Design review of a minibinder against ribose-5-phosphate isomerase A

The target is ribose-5-phosphate isomerase A from Halobacteriales.

Target sequence: MNQSEREAAKRRAGERAVEAAEDGSVVGLGSGSTAAHAIRALGREVDAGLDVEGVPTSFQAREIAIDVGIPLTTLDEADVTLAIDGADQIAGRDLLKGGGGAHAREKIVDAAADRLLVVADPTKEVDVLDGPVPVEVLPDARTPVADAIRRLGGRPELRRADRKSGPVVSDNGNLILDCEFGAMPAPTGLAADLSALPGVVEHGLFVDFADEVCLGTETDVTVFEP

Starting binder sequence: MSKKEIEKELEFVKGAAEALLKYLKEVLEEKGEEVAVKFFKSNAEFAGKNEELRAEFYENALKEIEKNKDELSPELVKKLEKITKELLKEVQ

Modelled complex:
């Protein structure tokens, strides 16, 4: 699938996903390029009279929602019925997320939602999760967490910023370790072990999170329960 | 490699062998023996940056298999040991 076909697939997935948003509801607004298509499509529905509010998962999601006119709310003020979000990898109901560094707030919003609709193109489907696991850490914890990850059999690497000097800093003011663990066919135990490390804020293993997948192709879209 | 890089690699090699067996038992329980054997092979080949570090990992993995043998079937233990010994021969 070439880049043009992937972009069409992402757009189709995003546009289809917003059909699930109900009048009077609150929608979790995911992060990344595929979720961005969904937010823009939701904005068009709001312009056409759909009565919804959004809870963003990142500064990126917030900026897009404001630009397209989606009213915003918070988890303190509202219950989220539907979250629409992307993933780096999808293996059944398990997701790998956090390539964009938004996984901490994504996990909060996605877990609070009554259901999560994952938007994706076909390149995201895998038999087994095997990509790097982003682990967001308090700055003071970077070295002790990296050491602990090695003891868990992972290879941590501090995520470097592109234009800014130094490492990436998340929307929450924290650092990100990108951790290679190899194949993860049963990620529950690893996810629990990562969450238990002092100084870990959140990580990219979203175990059993996907209620539905909205999979776009260059020409079609399918919604299914994984 | 620098002194710090060597220390990090040694820490990884020790931890990786222990973690391989810990998560193998979880994979076995959740996904069955066929998936567990695939997981073991894949992650054993992932270990170690050079032949000496891979050899040390495989020796540690044999020790970890022995430590966990009472939680695994004898047939699976023999299969994992065979896989590990074959990988060890390839790097010696």
């Amino acid at each position: 699938m070439n880049q043009s076909e992937r972009e069409a697939a992402k757009r189709r997935a995003g546009e289809r996903a917003v059909e699930a948003a109900e009048d009077g509801s609150v929608v979790g607004l995911g992060s990344g390029s595929t979720a961005a298509h969904a937010i823009r499509a939701l904005g068009r529905e709001v312009d056409a009279g759909l009565d919804v509010e959004g809870v963003p998962t990142s500064f990126q999601a917030r900026e897009i929602a404001i630009d397209v006119g989606i009213p915003l709310t918070t988890l303190d003020e509202a219950d989220v019925t539907l979250a629409i979000d992307g993933a780096d990898q999808i293996a059944g109901r398990d997701l790998l997320k956090g390539g964009g560094g938004a996984h901490a707030r994504e996990k909060i919003v996605d877990a609070a939602a009554d259901r999560l609709l994952v938007v994706a193109d076909p390149t995201k489907e895998v038999d087994v999760l095997d990509g790097p696991v982003p682990v967001e850490v308090l700055p003071d914890a970077r070295t002790p967490v990296a050491d602990a990850i090695r003891r868990l059999g992972g290879r941590p690497e501090l995520r470097r910023a592109d234009r800014k000097s130094g490492p990436v800093v998340s929307d929450n003011g924290n650092l990100i370790l990108d951790c290679e663990f190899g194949a993860m066919p049963a990620p529950t135990g690893l996810a629990a072990d990562l969450s238990a490390l002092p100084g870990v804020v959140e990580h990219g293993l979203f175990v059993d999170f996907a209620d539905e997948v909205c999979l776009g192709t260059e020409t079609d879209v399918t919604v299914f329960e994984p | 490699m620098s002194k710090k890089e060597i220390e990090k690699e040694l820490e990884f090699v020790k931890g990786a062998a222990e973690a391989l067996l810990k998560y193998l038992k979880e994979v076995l329980e959740e996904k069955g023996e066929e998936v567990a054997v695939k997981f073991f092979k894949s992650n054993a080949e992932f270990a170690g940056k050079n032949e000496e570090l891979r050899a040390e990992f495989y020796e540690n993995a044999l020790k970890e298999i022995e430590k966990n043998k009472d939680e695994l079937s004898p047939e699976l233990v023999k299969k994992l040991e065979k896989i590990t010994k074959e990988l060890l021969k390839e790097v010696q």

All structures and changes in binding described here are computational predictions, not measurements.

Round 1 makes Y23L and K49A in the starting binder. Tyr23 rests against target Leu190 and hydrogen-bonds to target Asp193, while Lys49 lies against the target's similarly charged Arg155. The variant is predicted to bind far more weakly. It has no reliable modelled placement, so its contacts are unknown. Leucine cannot keep the hydrogen bond, but either mutation could be responsible.

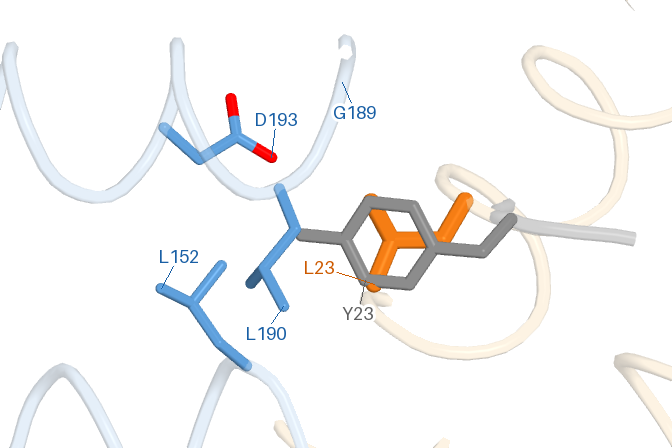
Y23L, with the old side chain in gray, the new one in orange, and target Leu152, Gly189, Leu190 and Asp193 in blue. Dashes in these pictures mark polar contacts in a single prediction; some don't hold up in repeat predictions, and the text doesn't count them.

Round 2 tries A19V and V35N, where the binder's Ala19 touches target Leu152 and its Val35 touches target Pro185. The pair ranks lower than the start. Val19 keeps its partner, but Asn35 makes no lasting contact, and binder Asn43 loses its hydrogen bond to the backbone of target Ala183. A polar amide probably suits the proline ring less well than valine does.

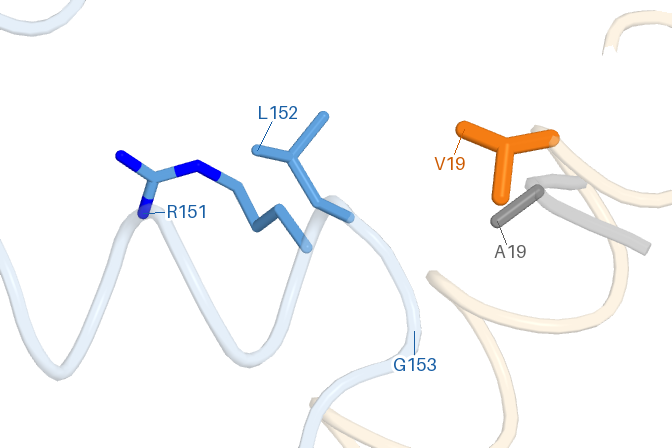
A19V beside target Arg151, Leu152 and Gly153.

Round 3 combines V27S and K31G in the binder's first helix. Val27 sits against target Pro185 and Ala186, and Lys31 just grazes that proline. This design is expected to be a much weaker binder. Ser27 only skims the two loop residues, and Gly31 has no stable partner. Lost nonpolar packing may be the cause, and both replacements also tend to destabilize a helix.

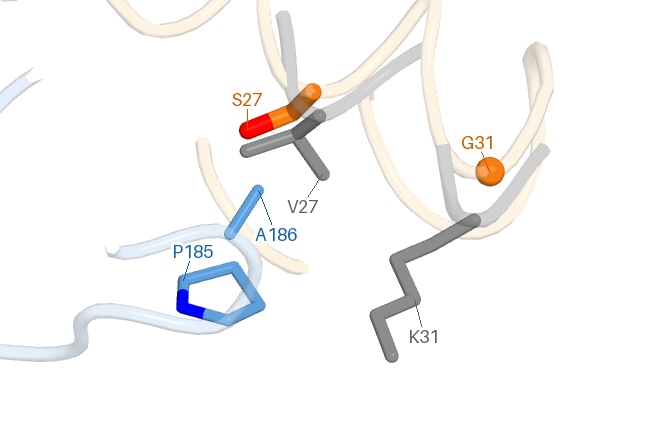
V27S and K31G next to target Pro185 and Ala186.

Round 4 pairs Y23R with F39Q, replacing the tyrosine that meets target Leu190 and Asp193 and a second-helix phenylalanine that covers target Pro185. The result ranks far worse than the start. No dependable bound arrangement emerges, so contacts cannot explain it, though removing an aromatic ring from the proline is a plausible cost.

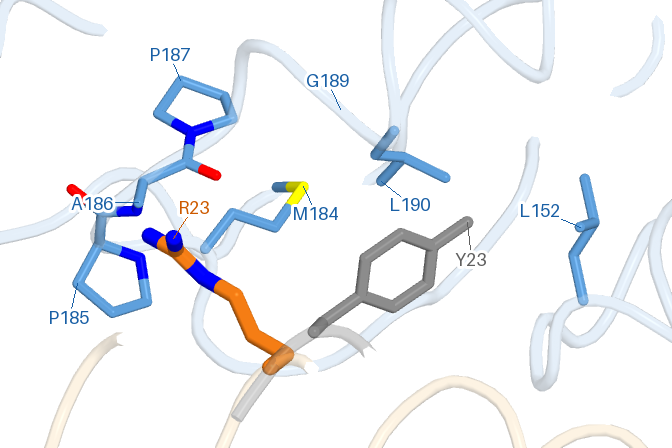
Y23R, with the variant laid onto the earlier design's pose, near target Leu152, Pro185, Gly189 and Leu190.

Round 5 introduces E26Y and K31Y. Binder Glu26 is modelled with a hydrogen bond to the backbone of target Gly189, and binder Lys31 brushes target Pro185. The change is computed to be strongly unfavorable. Tyr26 lies against Gly189, while Tyr31 contacts target Pro185 and Ala186 and hydrogen-bonds to the proline's backbone. These reasonable-looking contacts do not account for the drop.

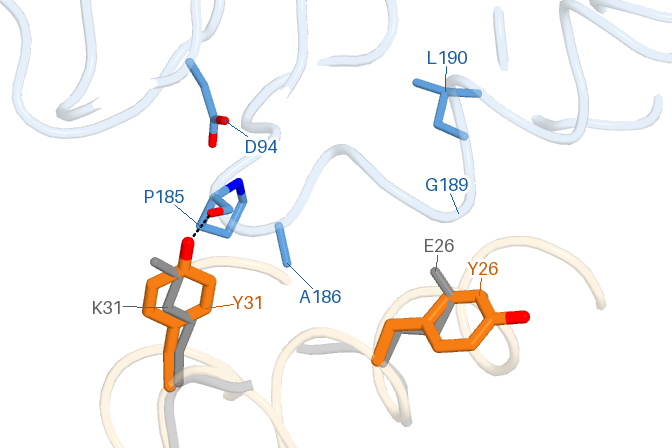
E26Y and K31Y with target Pro185, Ala186, Gly189 and Leu190.

Round 6 makes V27P and A47L. The valine rests on target Pro185 and Ala186, and the second-helix alanine scarcely reaches target Arg155. The variant is predicted to bind more weakly. Pro27 keeps both partners and Leu47 grazes target Gly153. Binder Glu26 and Lys31 gain contacts, but binder Ala19, Glu30 and Val35 lose their packing. Proline lacks a backbone amide hydrogen and may distort the helix.

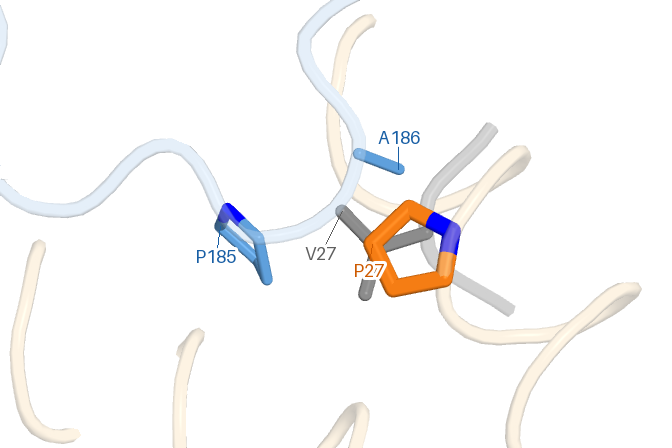
V27P facing target Pro185 and Ala186.

Round 7 tests E30W and V35F, at binder positions touching target Ala186 and Pro185 respectively. It ranks much lower, and the starting design remains the current lead. Trp30 finds no consistent contact, while Phe35 keeps Pro185 and reaches target Val128. Large rings may fit this edge of the interface poorly, although their separate effects are unknown.

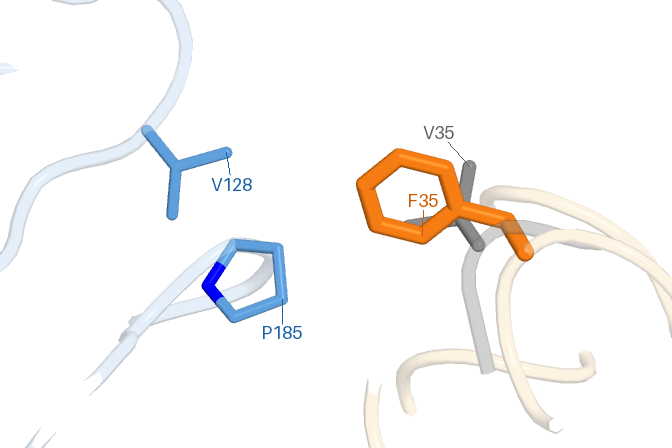
V35F with target Val128 and Pro185.

Round 8 combines Y23R with E30Q. Binder Tyr23 contacts target Leu190 and hydrogen-bonds to target Asp193, and binder Glu30 leans on target Ala186. This design is predicted to bind more tightly and becomes the current lead, carrying both mutations forward. Arg23 still lies on Leu190 and now forms a salt bridge with Asp193, while Gln30 retains Ala186. Binder Asn43 adds a hydrogen bond to the backbone of target Phe181. Arginine plausibly fits because its hydrocarbon stem meets the leucine and its charged tip meets the aspartate, though E30Q may share the credit. The contrast with round 4 casts suspicion on F39Q.

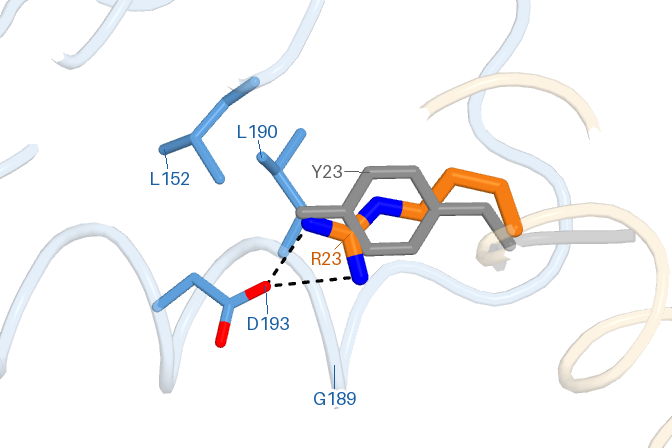
Y23R among target Leu152, Gly189, Leu190 and Asp193.

Round 9 applies R23H and G48W to the new lead. Binder Arg23 engages target Leu190 and Asp193, whereas Gly48, in the second helix, hardly meets target Arg155. The pair is computed to be highly unfavorable. His23 makes only glancing contact with target Leu152, Leu190 and Asp193, as does Trp48 with target Arg150 and Arg155. Histidine is shorter and mostly neutral, so it probably cannot replace arginine's reach or charge.

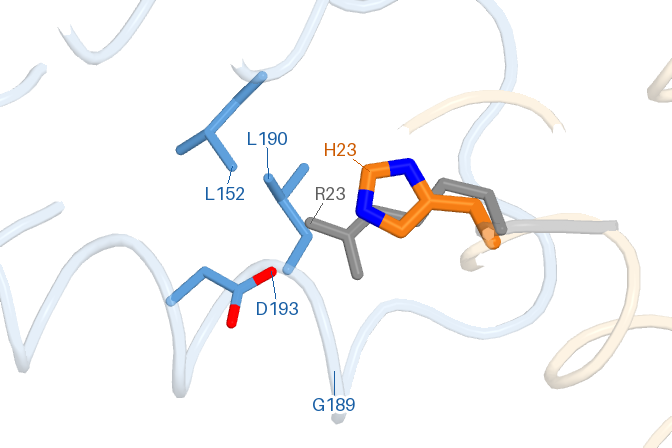
R23H near target Leu152, Gly189, Leu190 and Asp193.

Round 10 makes R23W and N43T. The arginine pairs with target Asp193, and the asparagine hydrogen-bonds to the backbone of target Phe181 and Ala183. The variant ranks far below the current lead. Trp23 spreads over target Leu152, Phe181 and Leu190 but offers no salt bridge, and Thr43 falls out of regular contact. The added nonpolar surface apparently does not make up for the lost polar interactions.

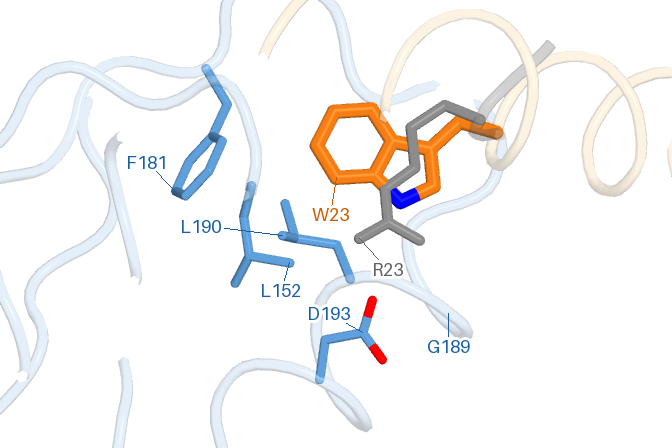
R23W with target Leu152, Phe181, Leu190 and Asp193.

Round 11 tries A19S and K82E. Binder Ala19 touches target Leu152, while Lys82, in the binder's fourth helix, has no persistent target contact. The result is expected to be a stronger binder, and both mutations join the current lead. Ser19 preserves the packing and adds a hydrogen bond to the Leu152 backbone, while Glu82 stays off the interface. Binder Lys8 gains a salt bridge to target Asp147, and binder Glu9 switches from target Arg155 to Arg150. A small hydroxyl reaching the backbone is the likelier explanation, but a longer-range effect of the charge reversal cannot be excluded.

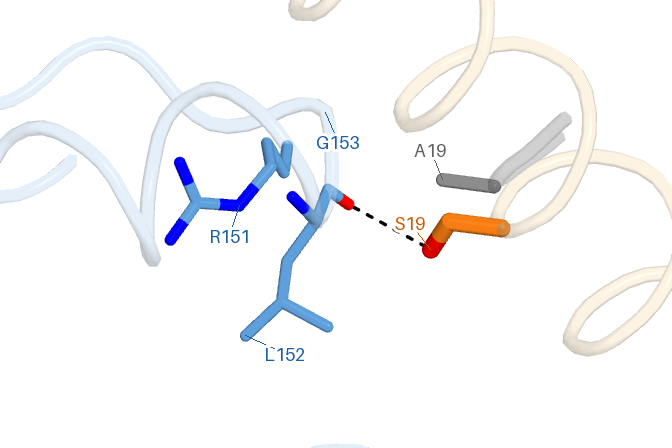
A19S beside target Arg151, Leu152 and Gly153.

Round 12 introduces F12E and A47I. Binder Phe12 lies across target Asp147, Arg150 and Arg151, and binder Ala47 now grazes target Gly153. Predicted binding is much weaker. Ile47 settles against Gly153, but Glu12 keeps only Arg150, and the salt bridges from binder Glu9 to Arg150 and binder Arg23 to target Asp193 disappear. Glutamate probably cannot cover this helical surface as a flat ring does, and Asp147 may repel it.

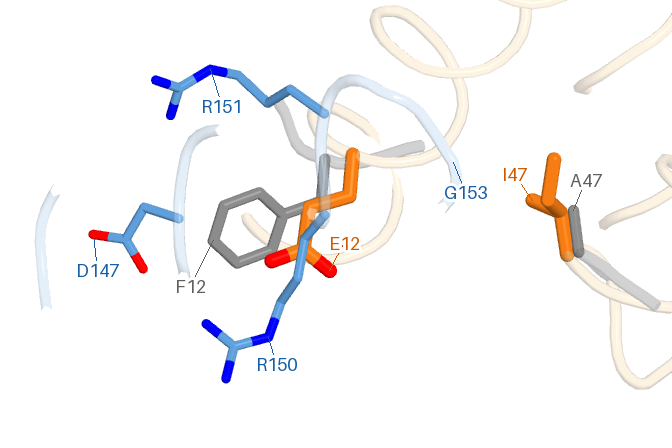
F12E and A47I with target Asp147, Arg150, Arg151 and Gly153.

Round 13 tests K8R and A16L. Binder Lys8 pairs with target Asp147, and binder Ala16 shares a backbone-to-backbone hydrogen bond with target Arg151. The design ranks far worse. Arg8 ends up against the positive Arg150 of the target, and Leu16 contacts target Gly153, while binder Phe12 slips off Asp147 and Arg150. Charge repulsion and extra bulk where the backbones approach could both contribute.

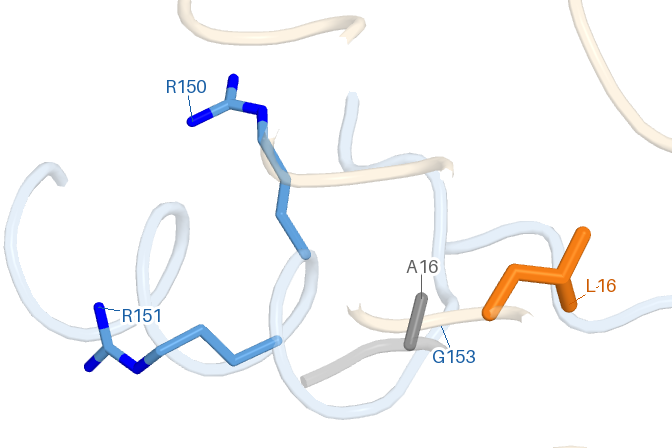
A16L near target Arg150, Arg151 and Gly153.

Round 14 combines K31H and A47I, at binder positions that lightly touch target Pro185 and Gly153 respectively. The change is computed to be unfavorable. His31 rests on Pro185 and hydrogen-bonds to its backbone, and the backbone of Ile47 bonds to target Arg155. However, binder Lys8 and Phe12 lose target Asp147, and binder Glu9 trades target Arg150 for Arg155. That rearrangement may outweigh the local gains.

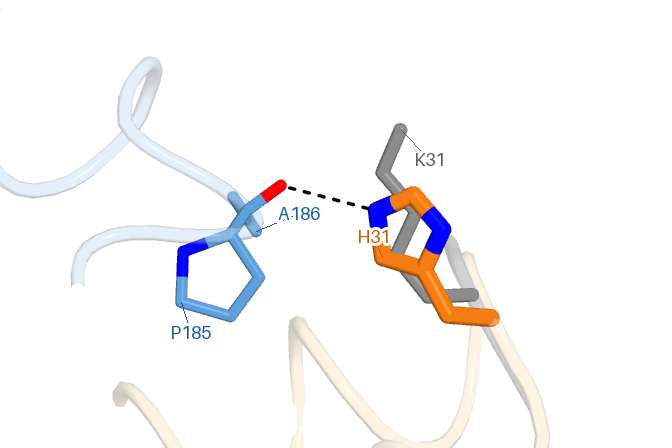
K31H next to target Pro185 and Ala186.

Round 15 makes K22P and Q30L. Binder Lys22 forms a salt bridge with target Asp193, and binder Gln30 contacts target Ala186. The variant is expected to be a far weaker binder. Pro22 has no lasting partner, and Leu30 only brushes Ala186. Losing a charge pair while placing proline within the first helix is a likely cause.

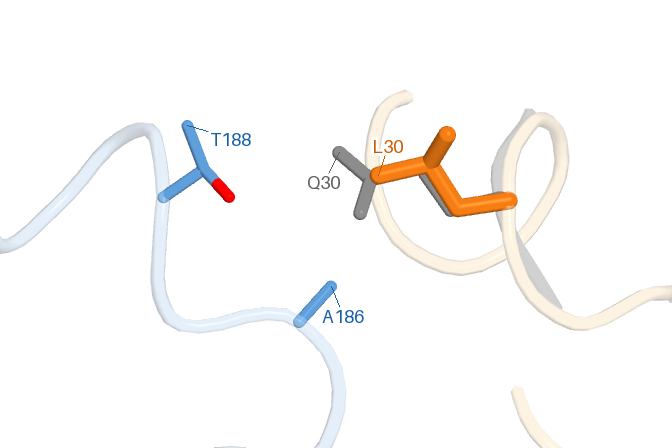
Q30L beside target Ala186 and Thr188.

Round 16 tries K8Y and A16E, replacing the lysine paired with target Asp147 and the alanine whose backbone bonds to target Arg151. It ranks much lower than the current lead. The binder shifts on the target, neither new residue holds a contact, and binder Glu51 loses its salt bridge to target Arg150. The original placement may depend on the charge at position 8, the small size at position 16, or both.

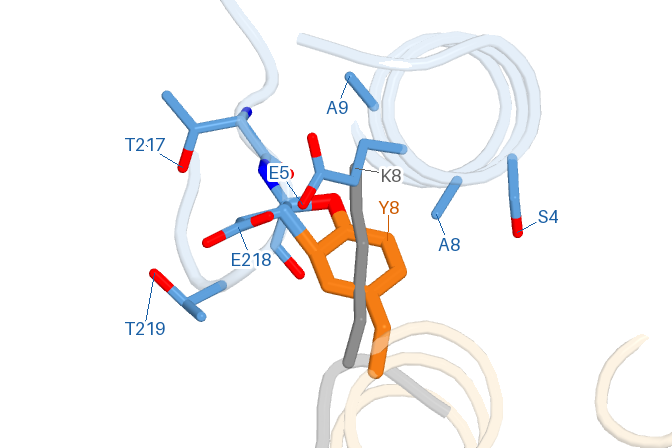
K8Y, with the old binder laid onto the new pose, near target Ser4, Glu5, Ala8 and Glu218.

The best design overall comes from round 11. It carries A19S, Y23R, E30Q and K82E, has a confidently modelled interface, and is predicted to bind far more tightly than the start.

Final binder sequence: MSKKEIEKELEFVKGAAESLLKRLKEVLEQKGEEVAVKFFKSNAEFAGKNEELRAEFYENALKEIEKNKDELSPELVKKLEEITKELLKEVQ

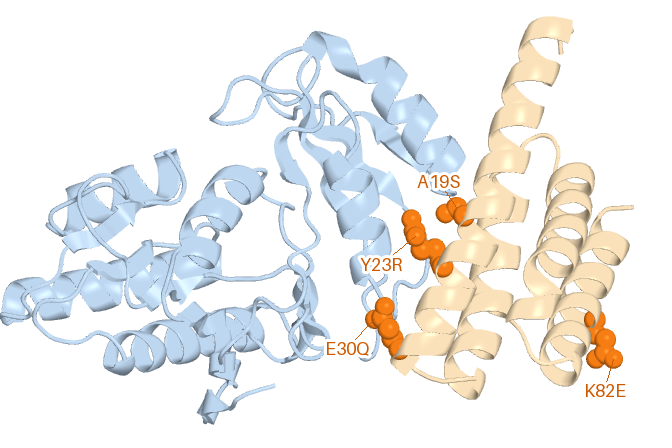
The whole final complex, with the target in pale blue, the binder in pale orange, and side chains that differ from the start as orange spheres.

The predictions favor a binder whose first helix matches the target's charges: Lys8 with target Asp147, Glu9 with target Arg150, and Lys22 and Arg23 with target Asp193. Between these, they favor an aromatic ring at binder position 12 and small residues at 16 and 19, where the target backbone comes close and serine at 19 can hydrogen-bond to it. Target Pro185 appears to want nonpolar cover from binder Val27, Val35 and Phe39. The binder's second helix also supplies the Asn43 amide to the backbone of target Phe181 and Ala183, the Phe46 ring to target Glu180 through Gly182, and Asn50 to target Arg155.

Because the mutations come in pairs, these single-position preferences remain inferences. The predictions disfavor designs that put proline or glycine into the first helix, enlarge position 16, make the nonpolar contacts polar, or give up the salt bridges. Adding large rings around the target's Pro185 loop also ranks worse, even when it creates new contacts.